# Minibinder design against a Type VI secretion protein

Target, a Type VI secretion protein: MILRYAYGVGLSMLLSLAPSLASQTRDCPQIVSNVERLACFDQAAGTPAHVTKLQWSAPEQDSPTLRRVMTHEAGRSPEELTFRLEKGDDGLMISAPAIASVAPHPYLVISCVQNISRLQLVTAQPIDAGRVMVRLQGERGSTLATPWQVTENGQVLDAGRGLPGIEQIKPLIGAHRIQVESDNPAVDGLVFDAQGLDPLIDEARKACRW

Starting binder: MKFEEALKKAKEFIKSNEEKLEIKDGDLIIEMAKKDFEGEIYYGIKMRYGDKMPLNTSVQNEEDLEKALKIFYDLLV

A model of the two together, with the target as the first chain:
């Protein structure tokens, strides 16, 4: 009886030699988040890149329009849902984030730069398409469903510069709510708080003479 | 401050009568506010770490709040 248990104790010493490398690699496969799992494997392998956080402000590598919007929107307070106007040396920009968007949320942007009006959806997550069908719906009117051009590395959906953009802004005058209808799930169903937008559109009309 | 503590405080804020929340822990800043839109309450959230560009969003419920906070904390790693 005693000798049998003495052999069992001796075997347990061999198990203590195995584990140091396995514990580092063991943790990675059990991570549910794909981003965290990849980062875990990259760290263990000594590779960079995916260990660095995905930055959703992207001023350095991508869209100049996104950088400009993100800079303007950095001053937004948590109680502000509505459109904000920024005037600069080169014109003006009116922007608002989509509400009830977990993140990163798109912005609806009306701008006047060097007498050229634009209407754009601007997003940190690039859209993998050349064109996206977009209709904007307000209480007083809706746009037609038209193809918007995907530009600036997939981060800008553009309704058209000048008259094409202006014609899509006009039906939205008087809206308190703007909803996006699209064939692309990245922007379909987005909602914007348009309260107080009309006087801001008036500023853009004056700046761009329409 | 860890994700779980921040989430607990944010959930308590949603249930409270307070109009604003500020969490400041070193470089971490999380601000929340309540806003009415079309008769529904929205919870605006501004999340920042150090000199990085802030994350601004709004959510309507605790499930989406948890998702937004999780995305922010995952970006800190």
């Amino acid at each position: 009886m005693i000798l049998r248990y003495a052999y069992g104790v001796g075997l347990s010493m061999l198990l203590s030699l195995a584990p140091s490398l396995a514990s580092q690699t063991r943790d990675c496969p059990q991570i549910v988040s794909n981003v965290e799992r990849l980062a875990c494997f990259d760290q263990a392998a000594g590779t960079p890149a995916h260990v660095t956080k995905l930055q959703w402000s992207a001023p350095e590598q991508d869209s100049p329009t996104l950088r400009r919007v993100m800079t303007h929107e950095a001053g937004r307070s948590p109680e502000e849902l509505t459109f904000r106007l920024e005037k600069g040396d080169d014109g003006l920009m009116i922007s608002a984030p989509a509400i009830a968007s977990v993140a990163p949320h798109p912005y609806l942007v009306i701008s006047c730069v060097q007498n050229i009006s634009r209407l754009q959806l601007v997003t940190a997550q690039p859209i993998d398409a050349g064109r996206v069908m977009v209709r904007l719906q307000g209480e007083r009117g809706s746009t037609l469903a038209t193809p918007w051009q995907v530009t600036e590395n997939g981060q800008v959906l553009d309704a058209g510069r000048g008259l094409p953009g202006i014609e899509q802004i006009k039906p939205l005058i008087g809206a308190h709510r703007i909803q996006v209808e699209s064939d692309n799930p990245a922007v379909d169903g987005l909602v914007f708080d348009a309260q107080g937008l009309d006087p801001l559109i008036d500023e853009a009309r004056k700046a761009c003479r329409w | 401050m860890k994700f779980e503590e921040a989430l607990k405080k944010a959930k308590e804020f949603i249930k409270s009568n307070e109009e604003k929340l500020e969490i400041k822990d070193g470089d971490l800043i999380i601000e929340m506010a309540k806003k009415d839109f079309e008769g529904e309450i929205y919870y605006g959230i501004k999340m920042r770490y150090g000199d990085k560009m802030p994350l601004n969003t709004s959510v309507q419920n605790e499930e989406d709040l948890e998702k937004a906070l999780k995305i922010f904390y995952d970006l800190l790693v």

All structures and effects on binding described here are a model's informed estimates, not measurements.

## The central strands

E38A/G44A is predicted to compromise binding severely, and the model can no longer place the binder reliably. In the starting design, which is the first reference, the binder's loop residue E38 lies against target R177 and forms a salt bridge with it, despite the like charge of target E139 nearby. Alanine cannot make that bridge. The other change adds a methyl group on strand 3, where G44 only grazes target P78. Lost charge pairing or crowding could be responsible, and this variant cannot separate them.

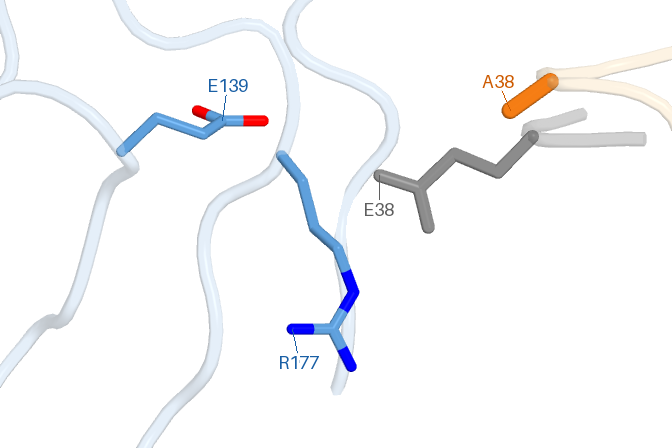
E38A near target E139 and R177, with the variant laid onto the earlier pose, the old side chain in gray, the new one in orange and target residues in blue. Each close-up shows one of several predicted models, with close polar atoms joined by dashes; the text follows the consensus of the predictions, so the two can differ.

In the presence of I45V, modelled binding appears essentially unaffected, and the reference stays. Both side chains make only glancing contact with target P78 from strand 3. Valine keeps the branched, hydrophobic character of isoleucine, and the missing carbon probably did little at the interface.

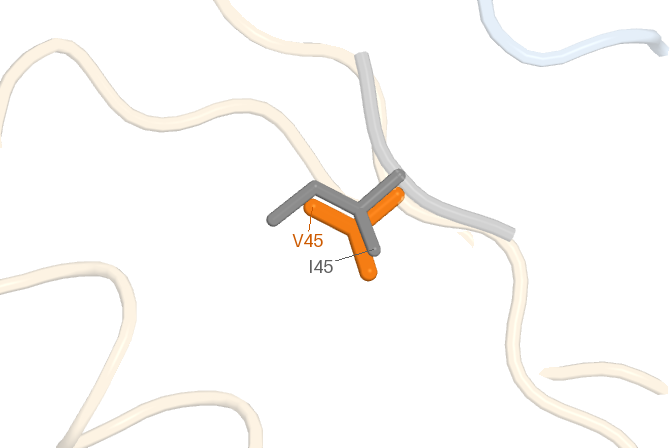
I45V, with no target residue close enough to be drawn.

A33V leaves the design a much weaker predicted binder, with no dependable pose. The binder's A33, on strand 2, rests against target P78 and E79. A methyl group lets two surfaces approach closely, and the branched valine probably needs more room than this spot offers.

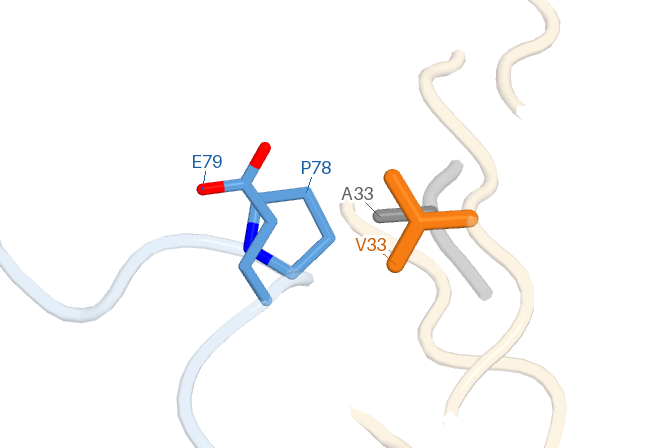
A33V with target P78 and E79.

Per the model, Y42F appears to be neutral, and it is not kept. On strand 3, Y42 lies against target L81, I99 and A100. Phenylalanine retains I99 and A100 but loses L81, while the binder's F37 picks up target V191. The aromatic ring seems to matter more than the hydroxyl on this hydrophobic patch.

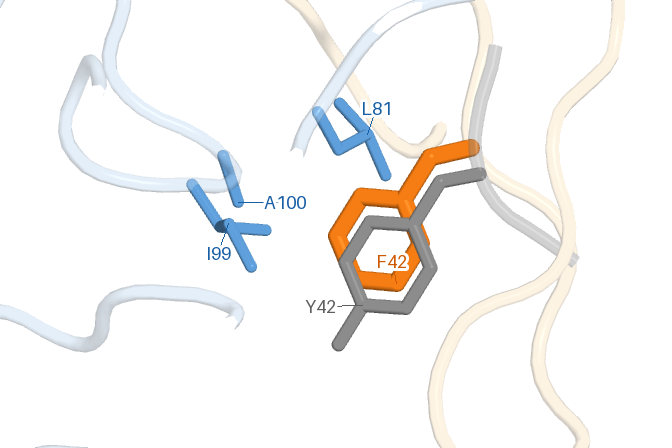
Y42F with target L81, I99 and A100.

With K35Q/L55R, predicted binding is sharply diminished and the pose becomes uncertain. In the reference, K35 on strand 2 leans on target L81, and L55 on strand 4 sits against target W56 and A103. Putting a charged arginine on that nonpolar surface is a plausible cause, but the glutamine may also contribute.

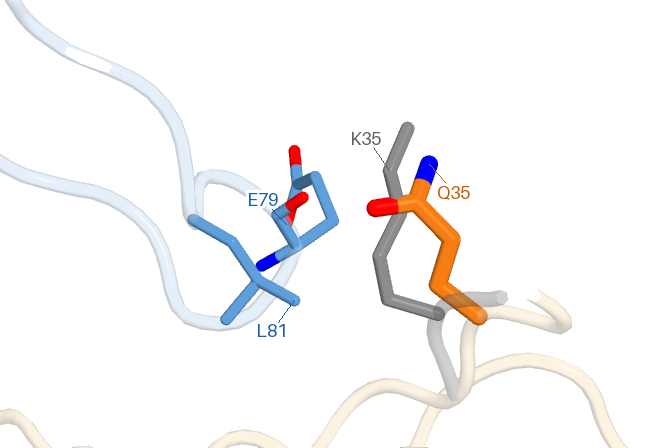
K35Q near target E79 and L81, with the variant laid onto the earlier pose.

## Strand 4 and helix 2

S58N/L75E makes the design a stronger predicted binder and becomes the reference. On strand 4, S58 makes backbone-to-backbone hydrogen bonds with target A100 and S101. N58 instead lies against target L81 and I99 and hydrogen-bonds to the backbone of A98 and A100, which suits a short side chain ending in an amide. On helix 2, L75 rests on target L54 and W56, whereas E75 only brushes Q55 and W56.

Elsewhere, the binder's M53 gains target A74, its T57 bonds to the backbone of target A103, and its F72 settles on that same alanine, while its L55 loses target W56. The new contacts make N58 the likelier source of the gain, though neither change is tested alone.

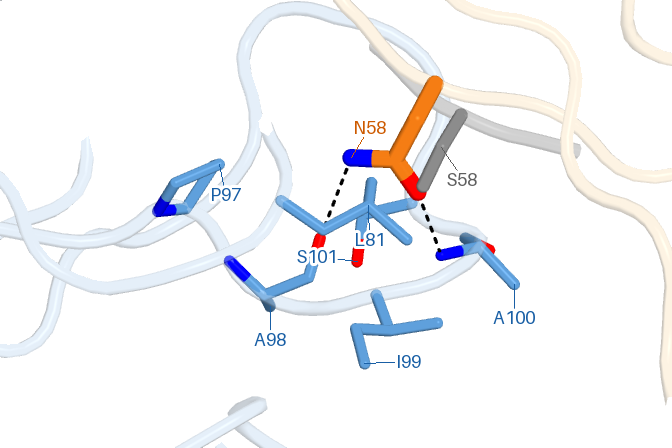
S58N with target L81, P97, A98, I99, A100 and S101.

## Strand 2 and its neighbours

A33V, tried on the new reference, again appears to compromise predicted binding severely. Alanine still sits against target P78 and E79, and valine again yields no reliable placement. The same result in two backgrounds supports the idea that space here is tight.

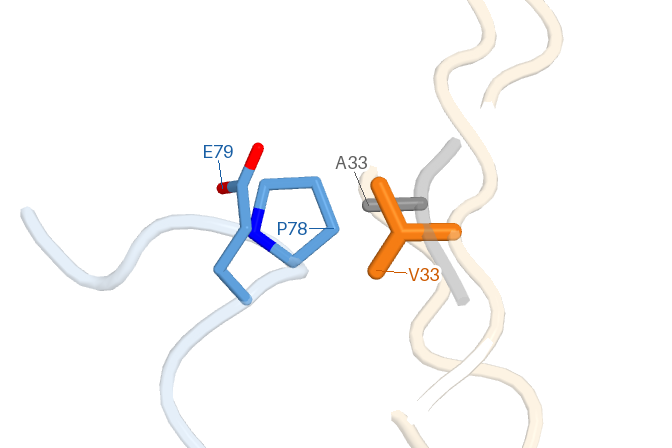
A33V in the S58N/L75E background, with target P78 and E79.

In the presence of F37P, computed binding appears greatly diminished, with no trustworthy pose. The binder's F37 spreads its ring across target I99, R177, V191 and D193. Proline cannot cover that surface, and it also lacks the backbone NH that a strand uses for pairing. The change may therefore damage both the contact and strand 2 itself.

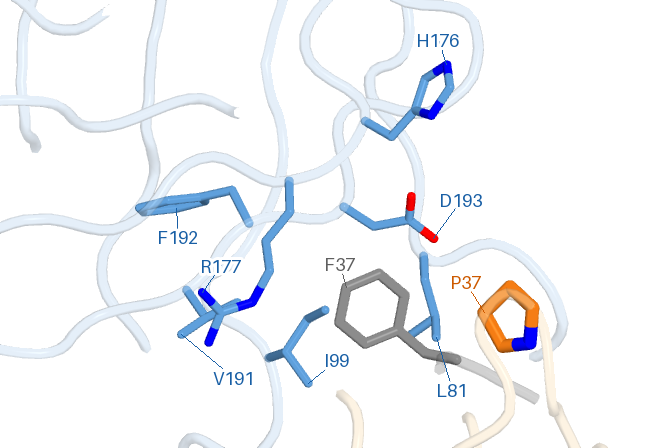
F37P near target L81, I99, H176, R177, V191, F192 and D193, with the variant laid onto the earlier pose.

F37L/N58M leaves a far weaker predicted binder that the model cannot dock with confidence. Leucine is hydrophobic but offers less flat surface than F37 to the patch around target I99 and V191. Methionine is longer than N58 and has no amide to offer the backbone of target A98 and A100. Either loss could account for the result.

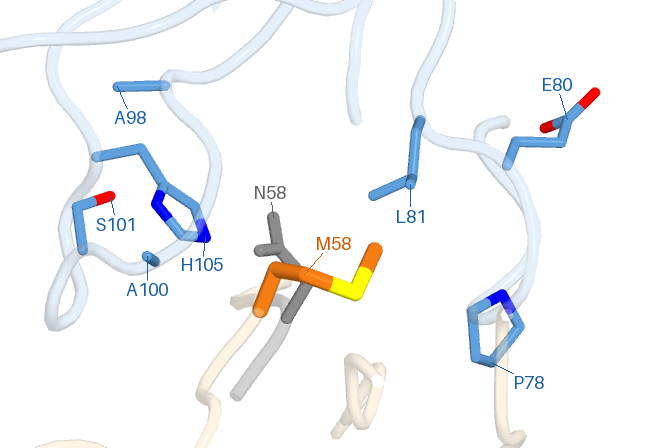
N58M with target P78, E80, L81, A98, A100, S101 and H105.

Per the model, A33K appears to compromise binding badly, again without a settled pose. Lysine might in principle pair with target E79, but it has to fit where only a methyl group lay against P78 and E79. With valine also faring poorly, size looks like the limit at this position.

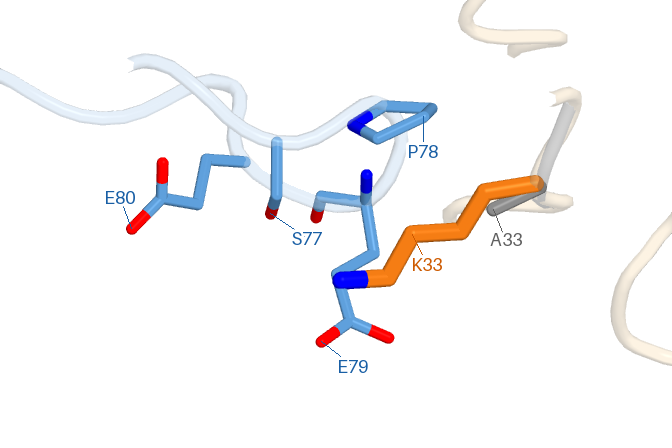
A33K near target S77, P78, E79 and E80, with the variant laid onto the earlier pose.

## The binder's loops and nearby strand positions

With M53E/N58T, predicted binding appears diminished, and the reference stands. The binder's loop residue M53 lies along a target helix at M70, T71 and A74, while glutamate barely reaches M70 and T71. T58 only skims target L81, A100, S101 and H105, without the hydrogen bonds of N58. Both sites loosen, so the loss cannot be assigned to one of them.

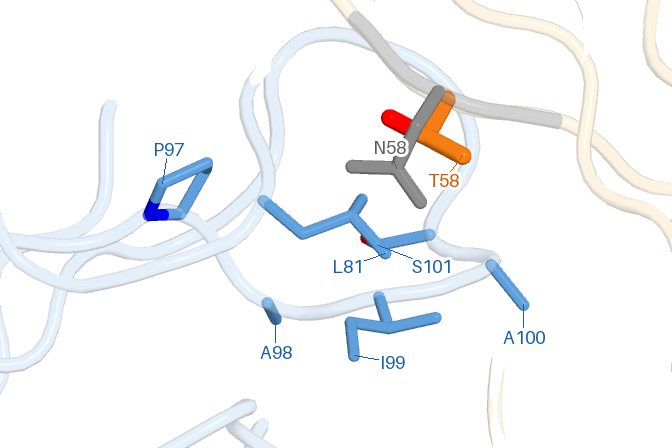
N58T with target L81, P97, A98, I99, A100 and S101.

E19K leaves the design a stronger predicted binder and is carried forward. Neither residue at this loop position keeps a steady contact with the target. Elsewhere, the binder's T57 loses its hydrogen bond to the backbone of target A103, and its Q60 comes away from target A100. The contacts do not explain the gain.

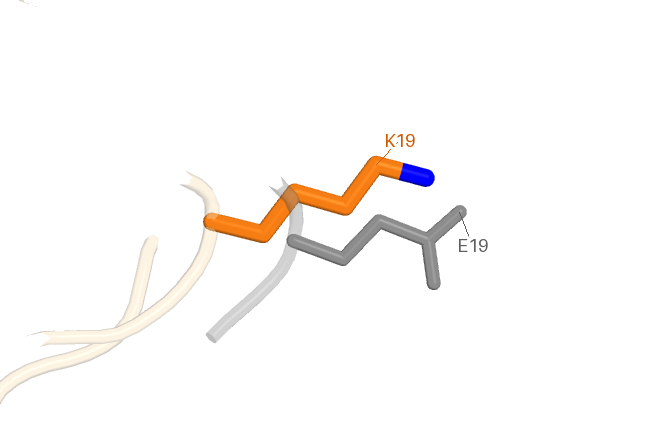
E19K, with no target residue close enough to be drawn.

Per the model, K35A appears to boost binding greatly, and it joins the reference. The lysine touches target L81, whereas alanine fits against both E79 and L81. The binder's K20 also gives up its salt bridge with target E79, evidently an affordable loss. A small side chain probably lets strand 2 sit more snugly here, much as at position 33. The earlier K35Q is consistent with this but came together with L55R.

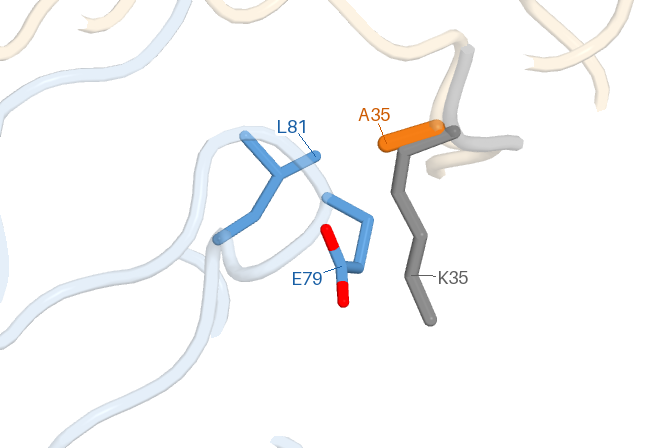
K35A with target E79 and L81.

## Contacts with the target backbone

In the presence of N58Q, predicted binding appears much diminished and the binder shifts position. N58 lies against target L81 and I99 and bonds to the backbone of A98 and A100, but glutamine only grazes A98 through S101. The binder's Y42 also loses target L81, its P54 loses target A74, and its E38 moves away from target E139. Since the amide is retained, the extra methylene probably carries it beyond the position needed for those hydrogen bonds.

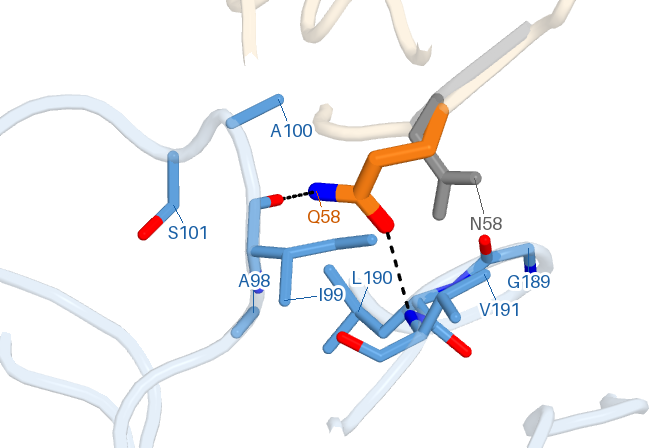
N58Q with target A98, I99, A100, S101, G189, L190 and V191, with the old binder laid onto the new pose.

E31A/K46R leaves a much weaker predicted binder in a shifted pose. E31, on strand 2, only brushes target P78, and alanine makes no lasting contact. K46, on strand 3, lies against P78 and hydrogen-bonds to the backbone of target A74 and R76. Arginine abandons these for a salt bridge with target D188, and the binder's E38 again leaves target E139. The new bridge evidently does not make up for what the pair of changes costs.

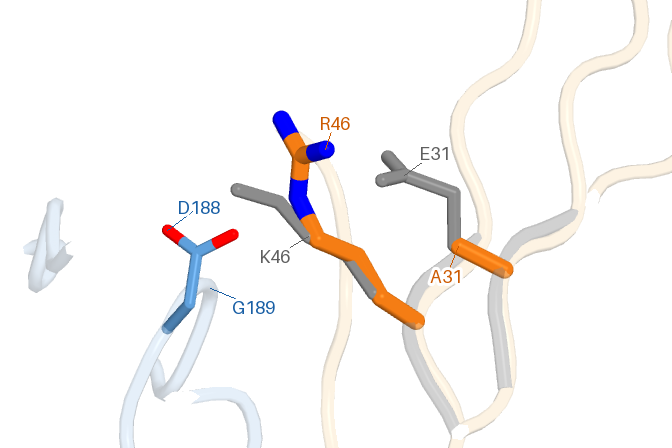
K46R and E31A with target D188 and G189, with the old binder laid onto the new pose.

## Around target A103

Per the model, F72M appears to be neutral, so the reference is unchanged. F72, on helix 2, rests on target A103. Methionine touches it only lightly, while the binder's T57 gains contact with it. The ring seems dispensable here, at least when another hydrophobic side chain replaces it.

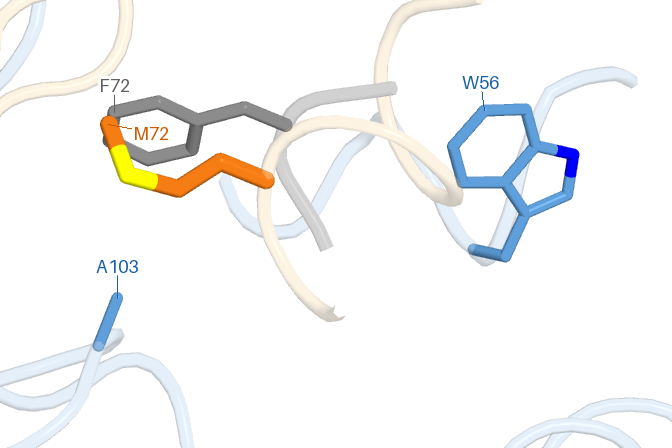
F72M with target W56 and A103.

With K46R alone, predicted binding appears greatly diminished and the binder adopts a different pose. In place of the lysine's contacts with target A74, R76 and P78, arginine lies on target V102 and bonds to the backbone of A103 and P104. This change is thus enough to cause a large loss without E31A. Positive charge alone does not suffice: the compact amino group of lysine probably fits between the backbone carbonyls in a way that the broad guanidinium cannot.

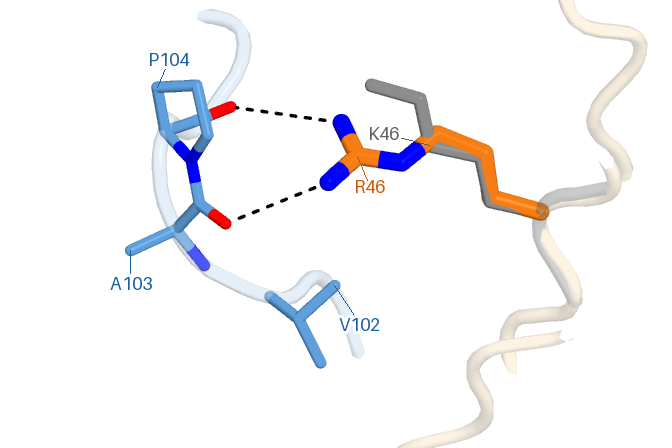
K46R with target V102, A103 and P104, with the old binder laid onto the new pose.

## What the target wants

The best design carries E19K/K35A/S58N/L75E. Its predicted binding is far better than that of the start, and its interface is modelled with confidence.

Final binder: MKFEEALKKAKEFIKSNEKKLEIKDGDLIIEMAKADFEGEIYYGIKMRYGDKMPLNTNVQNEEDLEKALKIFYDELV

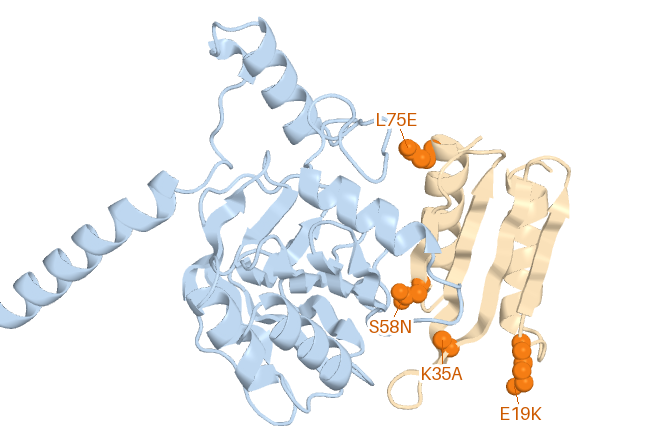
The whole final complex, with the target in pale blue, the binder in pale orange and the side chains that differ from the start as orange spheres.

The predictions favor small side chains against target P78, E79 and L81, with alanine at binder positions 33 and 35. Next to these, they favor aromatic rings: phenylalanine at 37 over target I99 and V191, and tyrosine or phenylalanine at 42 over I99 and A100.

Against the target's backbone, they favor polar side chains of the right length and shape: lysine at 46 for target A74 and R76, and asparagine at 58 for A98 and A100. The binder's N56 and T57 add further hydrogen bonds, though neither was varied. Its E38 salt bridge to target R177 and its hydrophobic M53 and L55 look worth keeping, but each was changed only as part of a pair. Positions 45 and 72 tolerate the conservative hydrophobic changes tried, and lysine at 19 is favored for no clear structural reason.

The predictions argue against bulk at 33, proline at 37, arginine at 46 and glutamine at 58. The last two show that keeping a charge or a functional group is not enough when the side chain has to meet the target's backbone precisely.